# Nanobody design against a BON domain protein

The site on this BON domain-containing protein from Paraburkholderia sprentiae posed a mixed chemical problem. Small, nonpolar helix residues lay among acidic and basic side chains and flanking loops, so a binder had to cover a compact patch while accommodating both kinds of charge. All structures and binding effects below were predicted by a model, and none is an experimental finding.

Target sequence: MSGGAGAAADVEQRAQILPTEPSTRAHKHLAANKADRKLDSSVNKALARADGLDAQNIHVQAKNGEVTLHGSVPEQSQINRATDVASGVKGVTSVKNALKSEPAGN

Starting nanobody (VHH): QVQLQESGGGLVQAGGSLRLSCAASGSIFSDYIFDWDRQAPGKQRELVATIYTLGTTDYADSVKGRFTISRDNAKNTVYLQMNSLKPEDTAVYYCNARPPAGGGTTEDYWGQGTQVTVSS

Backbone model:
Amino acid sequence: MSGGAGAAADVEQRAQILPTEPSTRAHKHLAANKADRKLDSSVNKALARADGLDAQNIHVQAKNGEVTLHGSVPEQSQINRATDVASGVKGVTSVKNALKSEPAGN
Amino acid sequence: QVQLQESGGGLVQAGGSLRLSCAASGSIFSDYIFDWDRQAPGKQRELVATIYTLGTTDYADSVKGRFTISRDNAKNTVYLQMNSLKPEDTAVYYCNARPPAGGGTTEDYWGQGTQVTVSS
């Protein structure tokens, strides 16, 4: 998934450009700019460091400053903690929480 | 507008404790995230601890288990309890207030700093 490999997916997309919005889905991982990737990393690091938060099953998606949190945490209270932390990372303009609690899942 | 005033610094022997305070002016205290940063002579400023608007905390590895950040919204004050102090903790400590995402402001506020000196 690093830089050079992303370009190969576009070959298949040129045959698929007939639909009006095909590029949004096919370009999701290719159109992700450096800022989105850096923000994704920053949010992941912040979540991993946060006290009282088990971030092992949290997946971060950053796009244009909007961060979506997917996955699970072991306690309901950690859903709010994850949002709290993500909203405090520089470059984040909004946070969408799609986390669930899964007891015993860690 | 937010004004921050640190206090509680001083000279302490290794193994000792200090409690820093950061008094914040204004009614917007509960809307802000607070950091403690420190800067030793000749080094870059480093993040020490963060307390988020809902009370979640975060610590640098070098202080985890020894330092505790807390906030008292009724007194508009953030604290840094520093235990088991080491000479390596010697620095000027700064309080910083910053807004979370989704607010209308992006402006940070900094205090003037308070010196902590840990002697061996």

Numbering is sequential along each chain, with no antibody scheme applied. Residues belong to the binder unless marked as the target's. Each trial altered the working design, the best found up to then, and was compared with it.

1. T53V/T56I/T57P/D58N changed CDR2. T53 had hydrogen-bonded to target D84 and T57 to target D51, T56 lay against target R81 and V85, and D58 formed a salt bridge with target R49. The changes greatly weakened predicted binding, and the binder could not be placed reliably. Losing three hydroxyls, a backbone NH and a charge together probably stripped away too much polar anchoring.

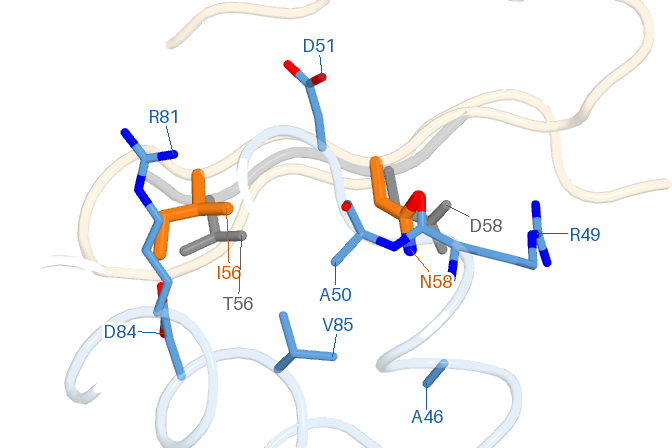
T56I and D58N near target R49, D51, R81 and V85, with old side chains gray, new ones orange and target residues blue. In every panel, a dashed line is a polar contact in that particular model; a bond that most other predictions lack is treated as absent in the text.

2. Y52I/L54H/R98Y/G102T spanned CDR2 and CDR3. Y52 had covered target D84, V85 and G88, and L54 met target N80 and D84. R98 hydrogen-bonded to the target's G88 backbone, while G102 grazed target T93. This variant was predicted to bind worse, with no dependable placement. Isoleucine may have covered the helix less well than a flat ring, although no change was isolated.

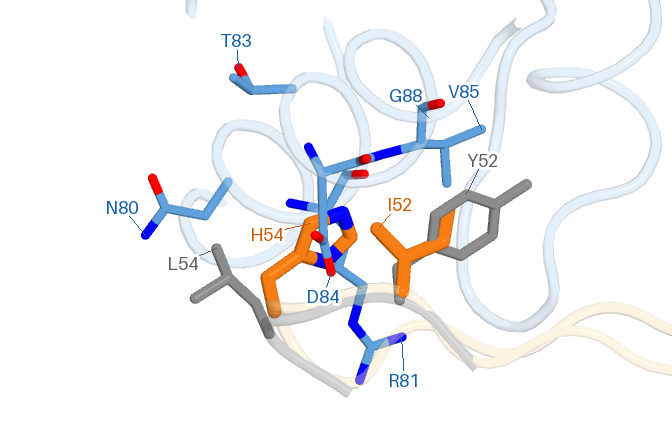
Y52I and L54H beside target N80, D84, V85 and G88.

3. Y52V/T53V/G102S/D108E replaced the ring over the target helix, the threonine bonded to target D84, the glycine near target T93 and an aspartate with no steady contact. Engagement was expected to be severely impaired, and the modelled complex was uncertain. Valine offers neither tyrosine's area nor threonine's hydroxyl, making the CDR2 pair the likelier cause.

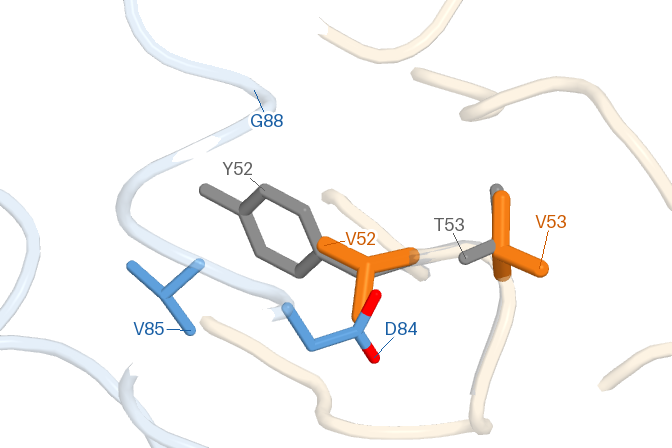
Y52V and T53V with target D84, V85 and G88.

4. T56S/D108E removed a methyl group from the threonine against target R81 and V85 and lengthened the non-contacting CDR3 aspartate. Here predicted binding fell sharply, leaving no trustworthy arrangement. The methyl may have filled space beside target V85, but D108E could not be excluded.

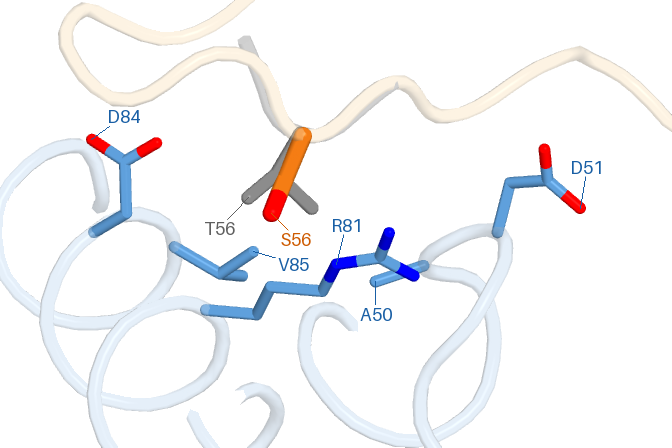
T56S near target A50, R81 and V85.

5. Y59R/G102S altered a CDR2 tyrosine whose backbone bonded to target R49, along with the glycine grazing target T93. Predicted recognition improved, and this became the working design. R59 kept the backbone bond and added a salt bridge to target D51, while S102 remained marginal. The new charge pair was the likely source of the gain.

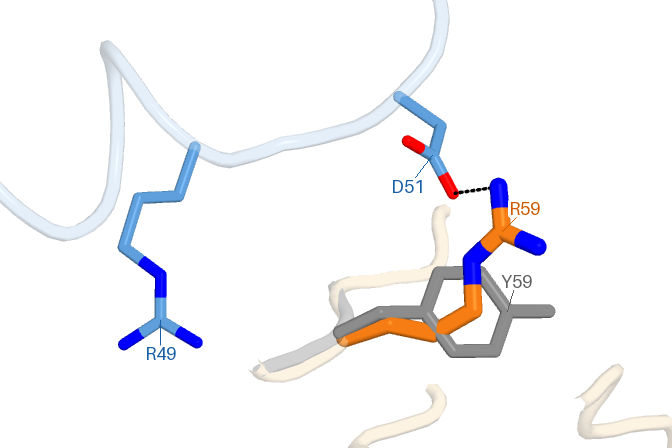
Y59R with target R49 and D51.

6. L54D/T56S changed the leucine against target N80 and D84 and the threonine then touching target A50 and V85. The pair greatly weakened computed binding, and no reliable complex emerged. A carboxylate beside target D84 would be expected to repel it, and T56S had now appeared in two poor variants, though never alone.

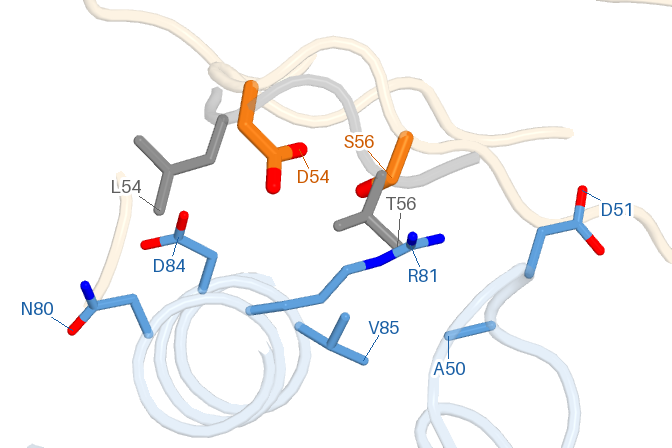
L54D and T56S near target A50, N80, D84 and V85.

7. P100R replaced a CDR3 proline resting against target S87. The variant was predicted to bind better and was carried forward. R100 still lay against target S87, and elsewhere D61 gained a salt bridge to target R49. The local contacts did not explain the gain, but removing proline may have let the loop settle differently.

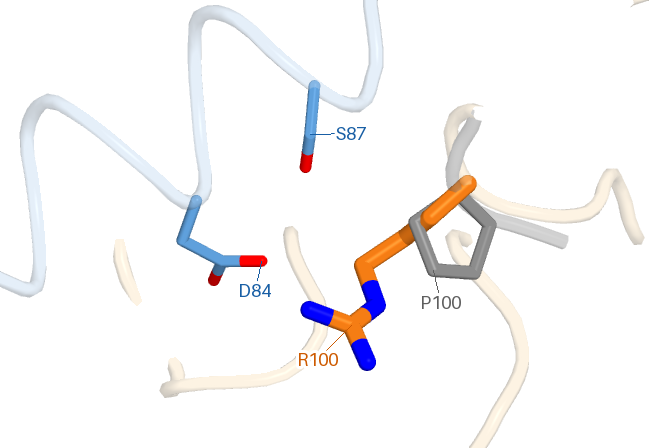
P100R beside target D84 and S87.

8. I33N/D58Q changed a CDR1 isoleucine against target G88 and the aspartate paired with target R49. Engagement was expected to be impaired. The binder shifted in the model, with N33 bonding to target D40, and Q58 meeting target L30 and A32 and the backbone of target A62. Giving up a nonpolar contact and a salt bridge together may have released it from the original site.

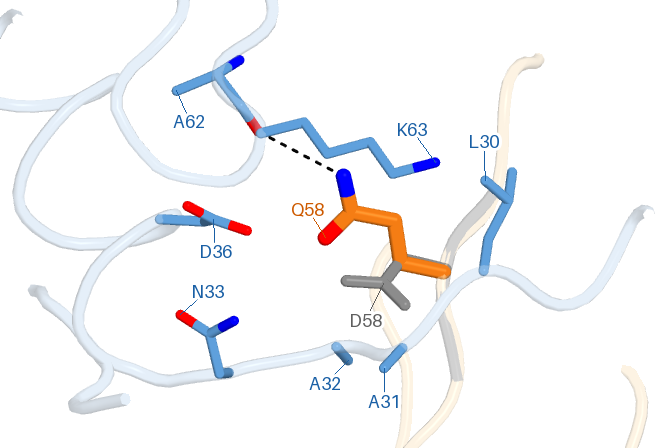
D58Q near target L30, A32 and A62.

9. A101M enlarged a CDR3 alanine that had shared a backbone hydrogen bond with target S87 and nestled against target S87, V92 and T93. Here predicted binding dropped steeply, and the binder's position became uncertain. Methionine was probably too long for a spot where the two backbones came so close.

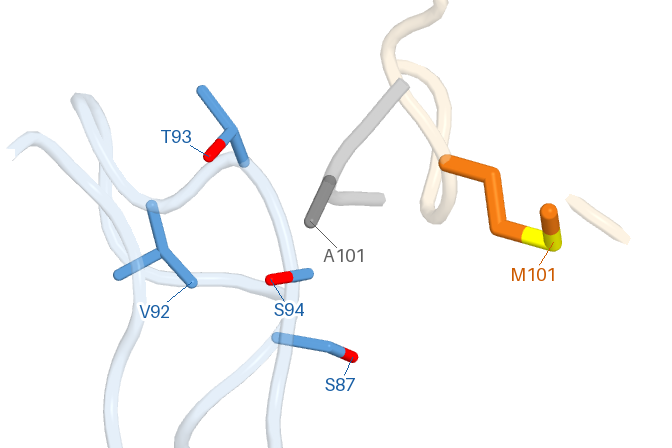
A101M among target S87, V92 and T93.

10. T53N/L54R changed two residues whose backbones bonded to target D84, with T53 adding a side-chain bond and L54 also touching target N80. Predicted recognition was far poorer than in the working design, with no dependable placement. Arginine might have seemed suited to target D84, but it also brought positive charge near target R81, and asparagine may have distorted the bonding geometry.

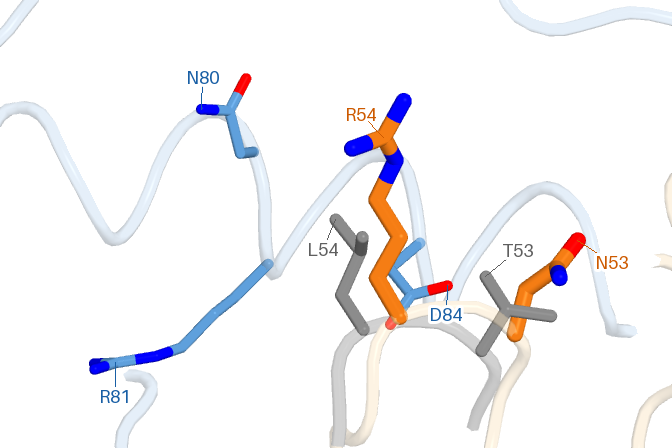
T53N and L54R near target N80, R81 and D84.

11. I33V/D58G/R98N/A101N touched all three CDRs. I33 and R98 had contacted target G88, D58 paired with target R49, and A101 sat against target S87, V92 and T93. The set strengthened predicted binding and became the working design. V33 still met target G88, N101 kept the backbone bond to target S87, and G58 and N98 made only faint contact. The salt bridges from positions 58 and 61 to target R49 disappeared, as did L54's contact with target N80, but the G55 and T56 backbones gained bonds to target D84. Smaller side chains may have let CDR2 seat more closely, although no single change could be credited.

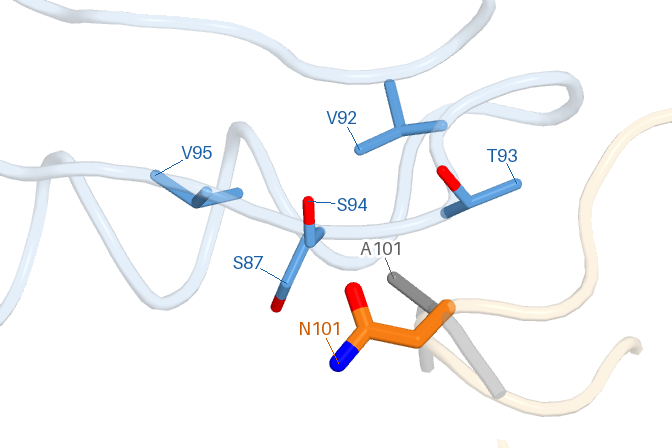
A101N with target S87, V92 and T93.

12. G58R put a long, basic side chain where glycine had skimmed target R49, A50 and D51. This variant was predicted to bind far worse and could not be placed reliably. Crowding and repulsion from target R49 probably outweighed any attraction to target D51, which R59 already served.

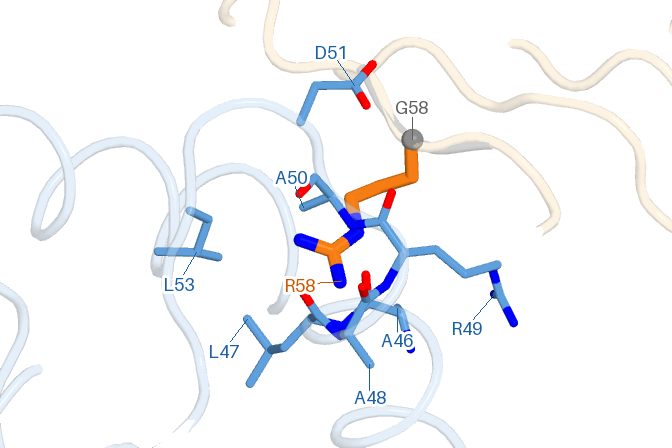
G58R near target R49, A50 and D51.

13. Y52F/G103D removed the hydroxyl from the ring over target D84, V85 and G88, and replaced a CDR3 glycine bonded to the target's V92 backbone. Engagement was expected to be roughly preserved, and the working design stayed. F52 kept the same contacts, suggesting that the ring mattered more than its hydroxyl. D103 lost the backbone bond, perhaps offset by a new one between S102 and target G91.

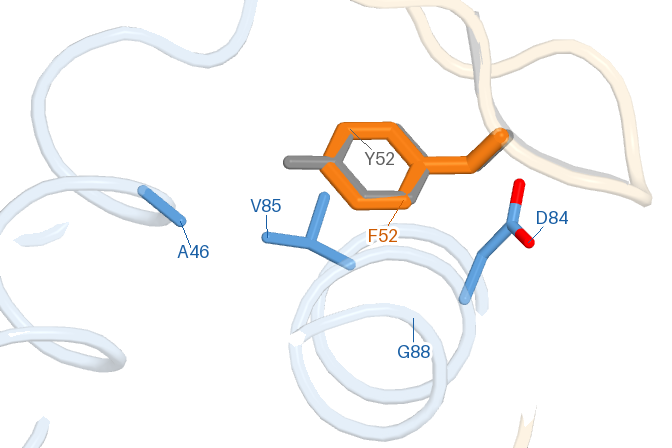
Y52F against target D84, V85 and G88.

14. G58N/R59Y changed the glycine near target R49 and the arginine that bonded to that residue's backbone and paired with target D51. Here predicted binding fell. N58 leaned on target R49 and Y59 on target D51, without the salt bridge or backbone bond. Together with trial 5, this pointed to the value of a positive charge at 59.

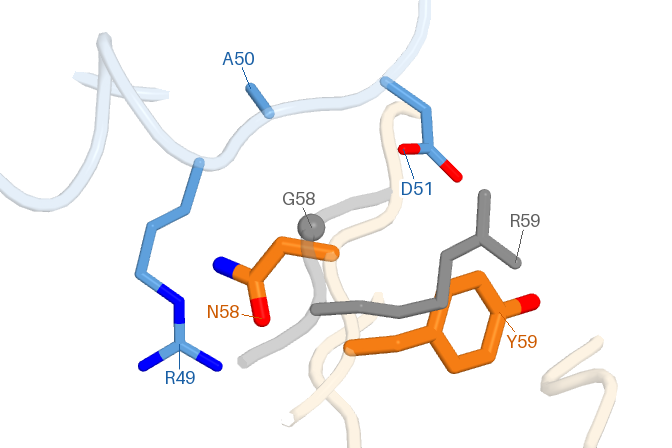
G58N and R59Y beside target R49, A50 and D51.

15. Y52F/R100V combined phenylalanine at the helix-covering position with valine in place of an arginine that only brushed target S87 and G88. Predicted recognition was far poorer, with no trustworthy complex. Since Y52F had been tolerated in trial 13, R100V was the likelier cause. Its sparse contacts did not explain this, though a branched residue might have reshaped CDR3.

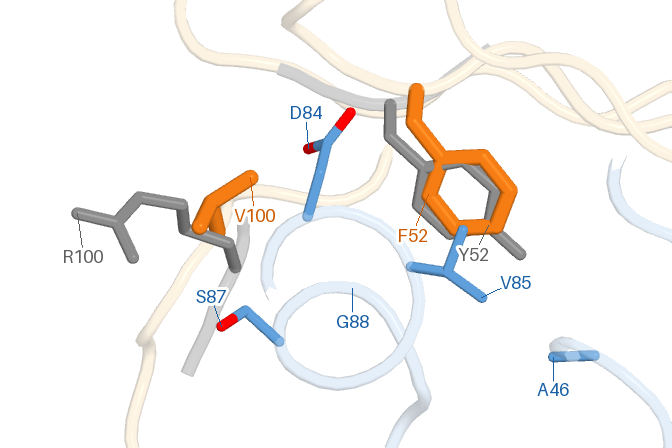
Y52F and R100V near target D84, V85, S87 and G88.

16. T106L replaced a CDR3 threonine with no steady target contact. It left predicted binding essentially unchanged and was not kept. L106 also stayed clear of the target, so its added nonpolar surface presumably had nothing to cover.

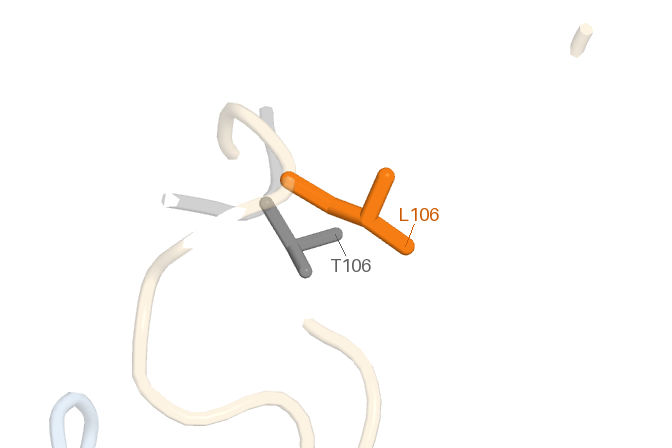
T106L, with no target residue close enough to be drawn.

17. Y52Q/G55A/T56V/G58V changed the helix-covering ring, two residues bonded to target D84 and the glycine near target R49. The variant was predicted to bind far worse and sat in a different place. Q52 bonded to the backbone of target A48, A50, G52 and L53, V56 met target D54, V58 met target A48 and A55, and binder A55 had no steady partner. Losing the ring and the T56 hydroxyl while filling both glycine positions probably dismantled the CDR2 fit.

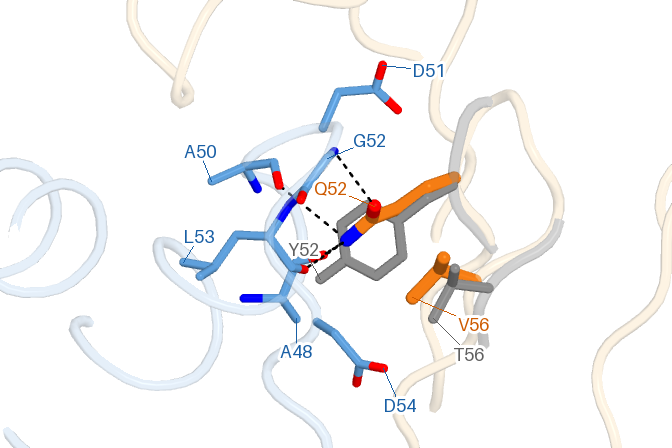
Y52Q and T56V near target A48, A50, D51 and D54.

18. S102R/G104Q changed a CDR3 serine bonded to the target's V92 backbone and a glycine grazing target G91. Engagement was expected to be about the same, and the changes were not kept. R102 only brushed target V92, and Q104 had no steady contact. This edge of the interface seemed tolerant, even of a lost backbone bond.

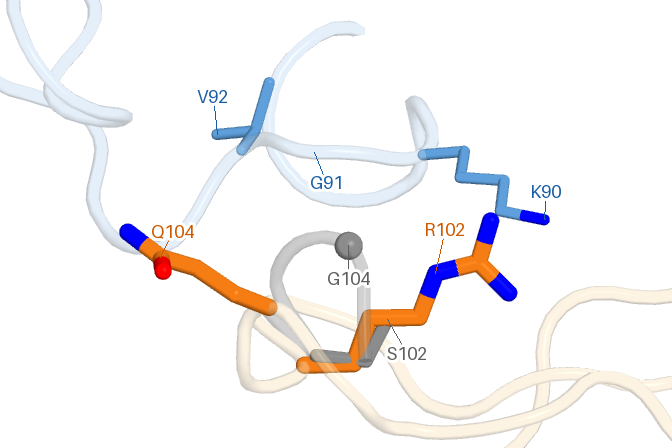
S102R and G104Q near target K90, G91 and V92.

The best design overall came from trial 11 and carried I33V/D58G/Y59R/R98N/P100R/A101N/G102S. It was predicted to bind far better than the start, with a confidently modelled interface.

Final sequence: QVQLQESGGGLVQAGGSLRLSCAASGSIFSDYVFDWDRQAPGKQRELVATIYTLGTTGRADSVKGRFTISRDNAKNTVYLQMNSLKPEDTAVYYCNANPRNSGGTTEDYWGQGTQVTVSS

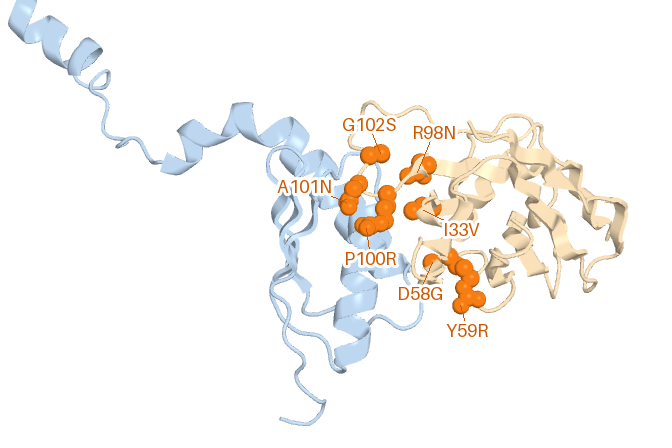
The final complex, with the target pale blue, the binder pale orange and side chains that differ from the start as orange spheres.

The predictions favored a binder anchored by CDR2. An aromatic ring at 52 covered target D84, V85 and G88, while the backbone of residues 53 to 56 and the hydroxyls of T53 and T56 surrounded target D84 with hydrogen bonds. T57 and a basic residue at 59 held target D51, with glycine at 58 leaving room. Nonpolar V33 and framework L47 rested against target G88 and R49, respectively.

In CDR3, the predictions favored arginine at 100 and a compact residue at 101 whose backbone could bond to target S87. The backbones of S102 and G103 met target V92, and D108 paired with target K90, while positions 102 to 104 and 106 tolerated substitution without gain. The clearest things to avoid were arginine at 58 and methionine at 101. Evidence from combined changes also argued against losing the ring at 52, replacing T53 or T56, placing a charge at 54 or using valine at 100.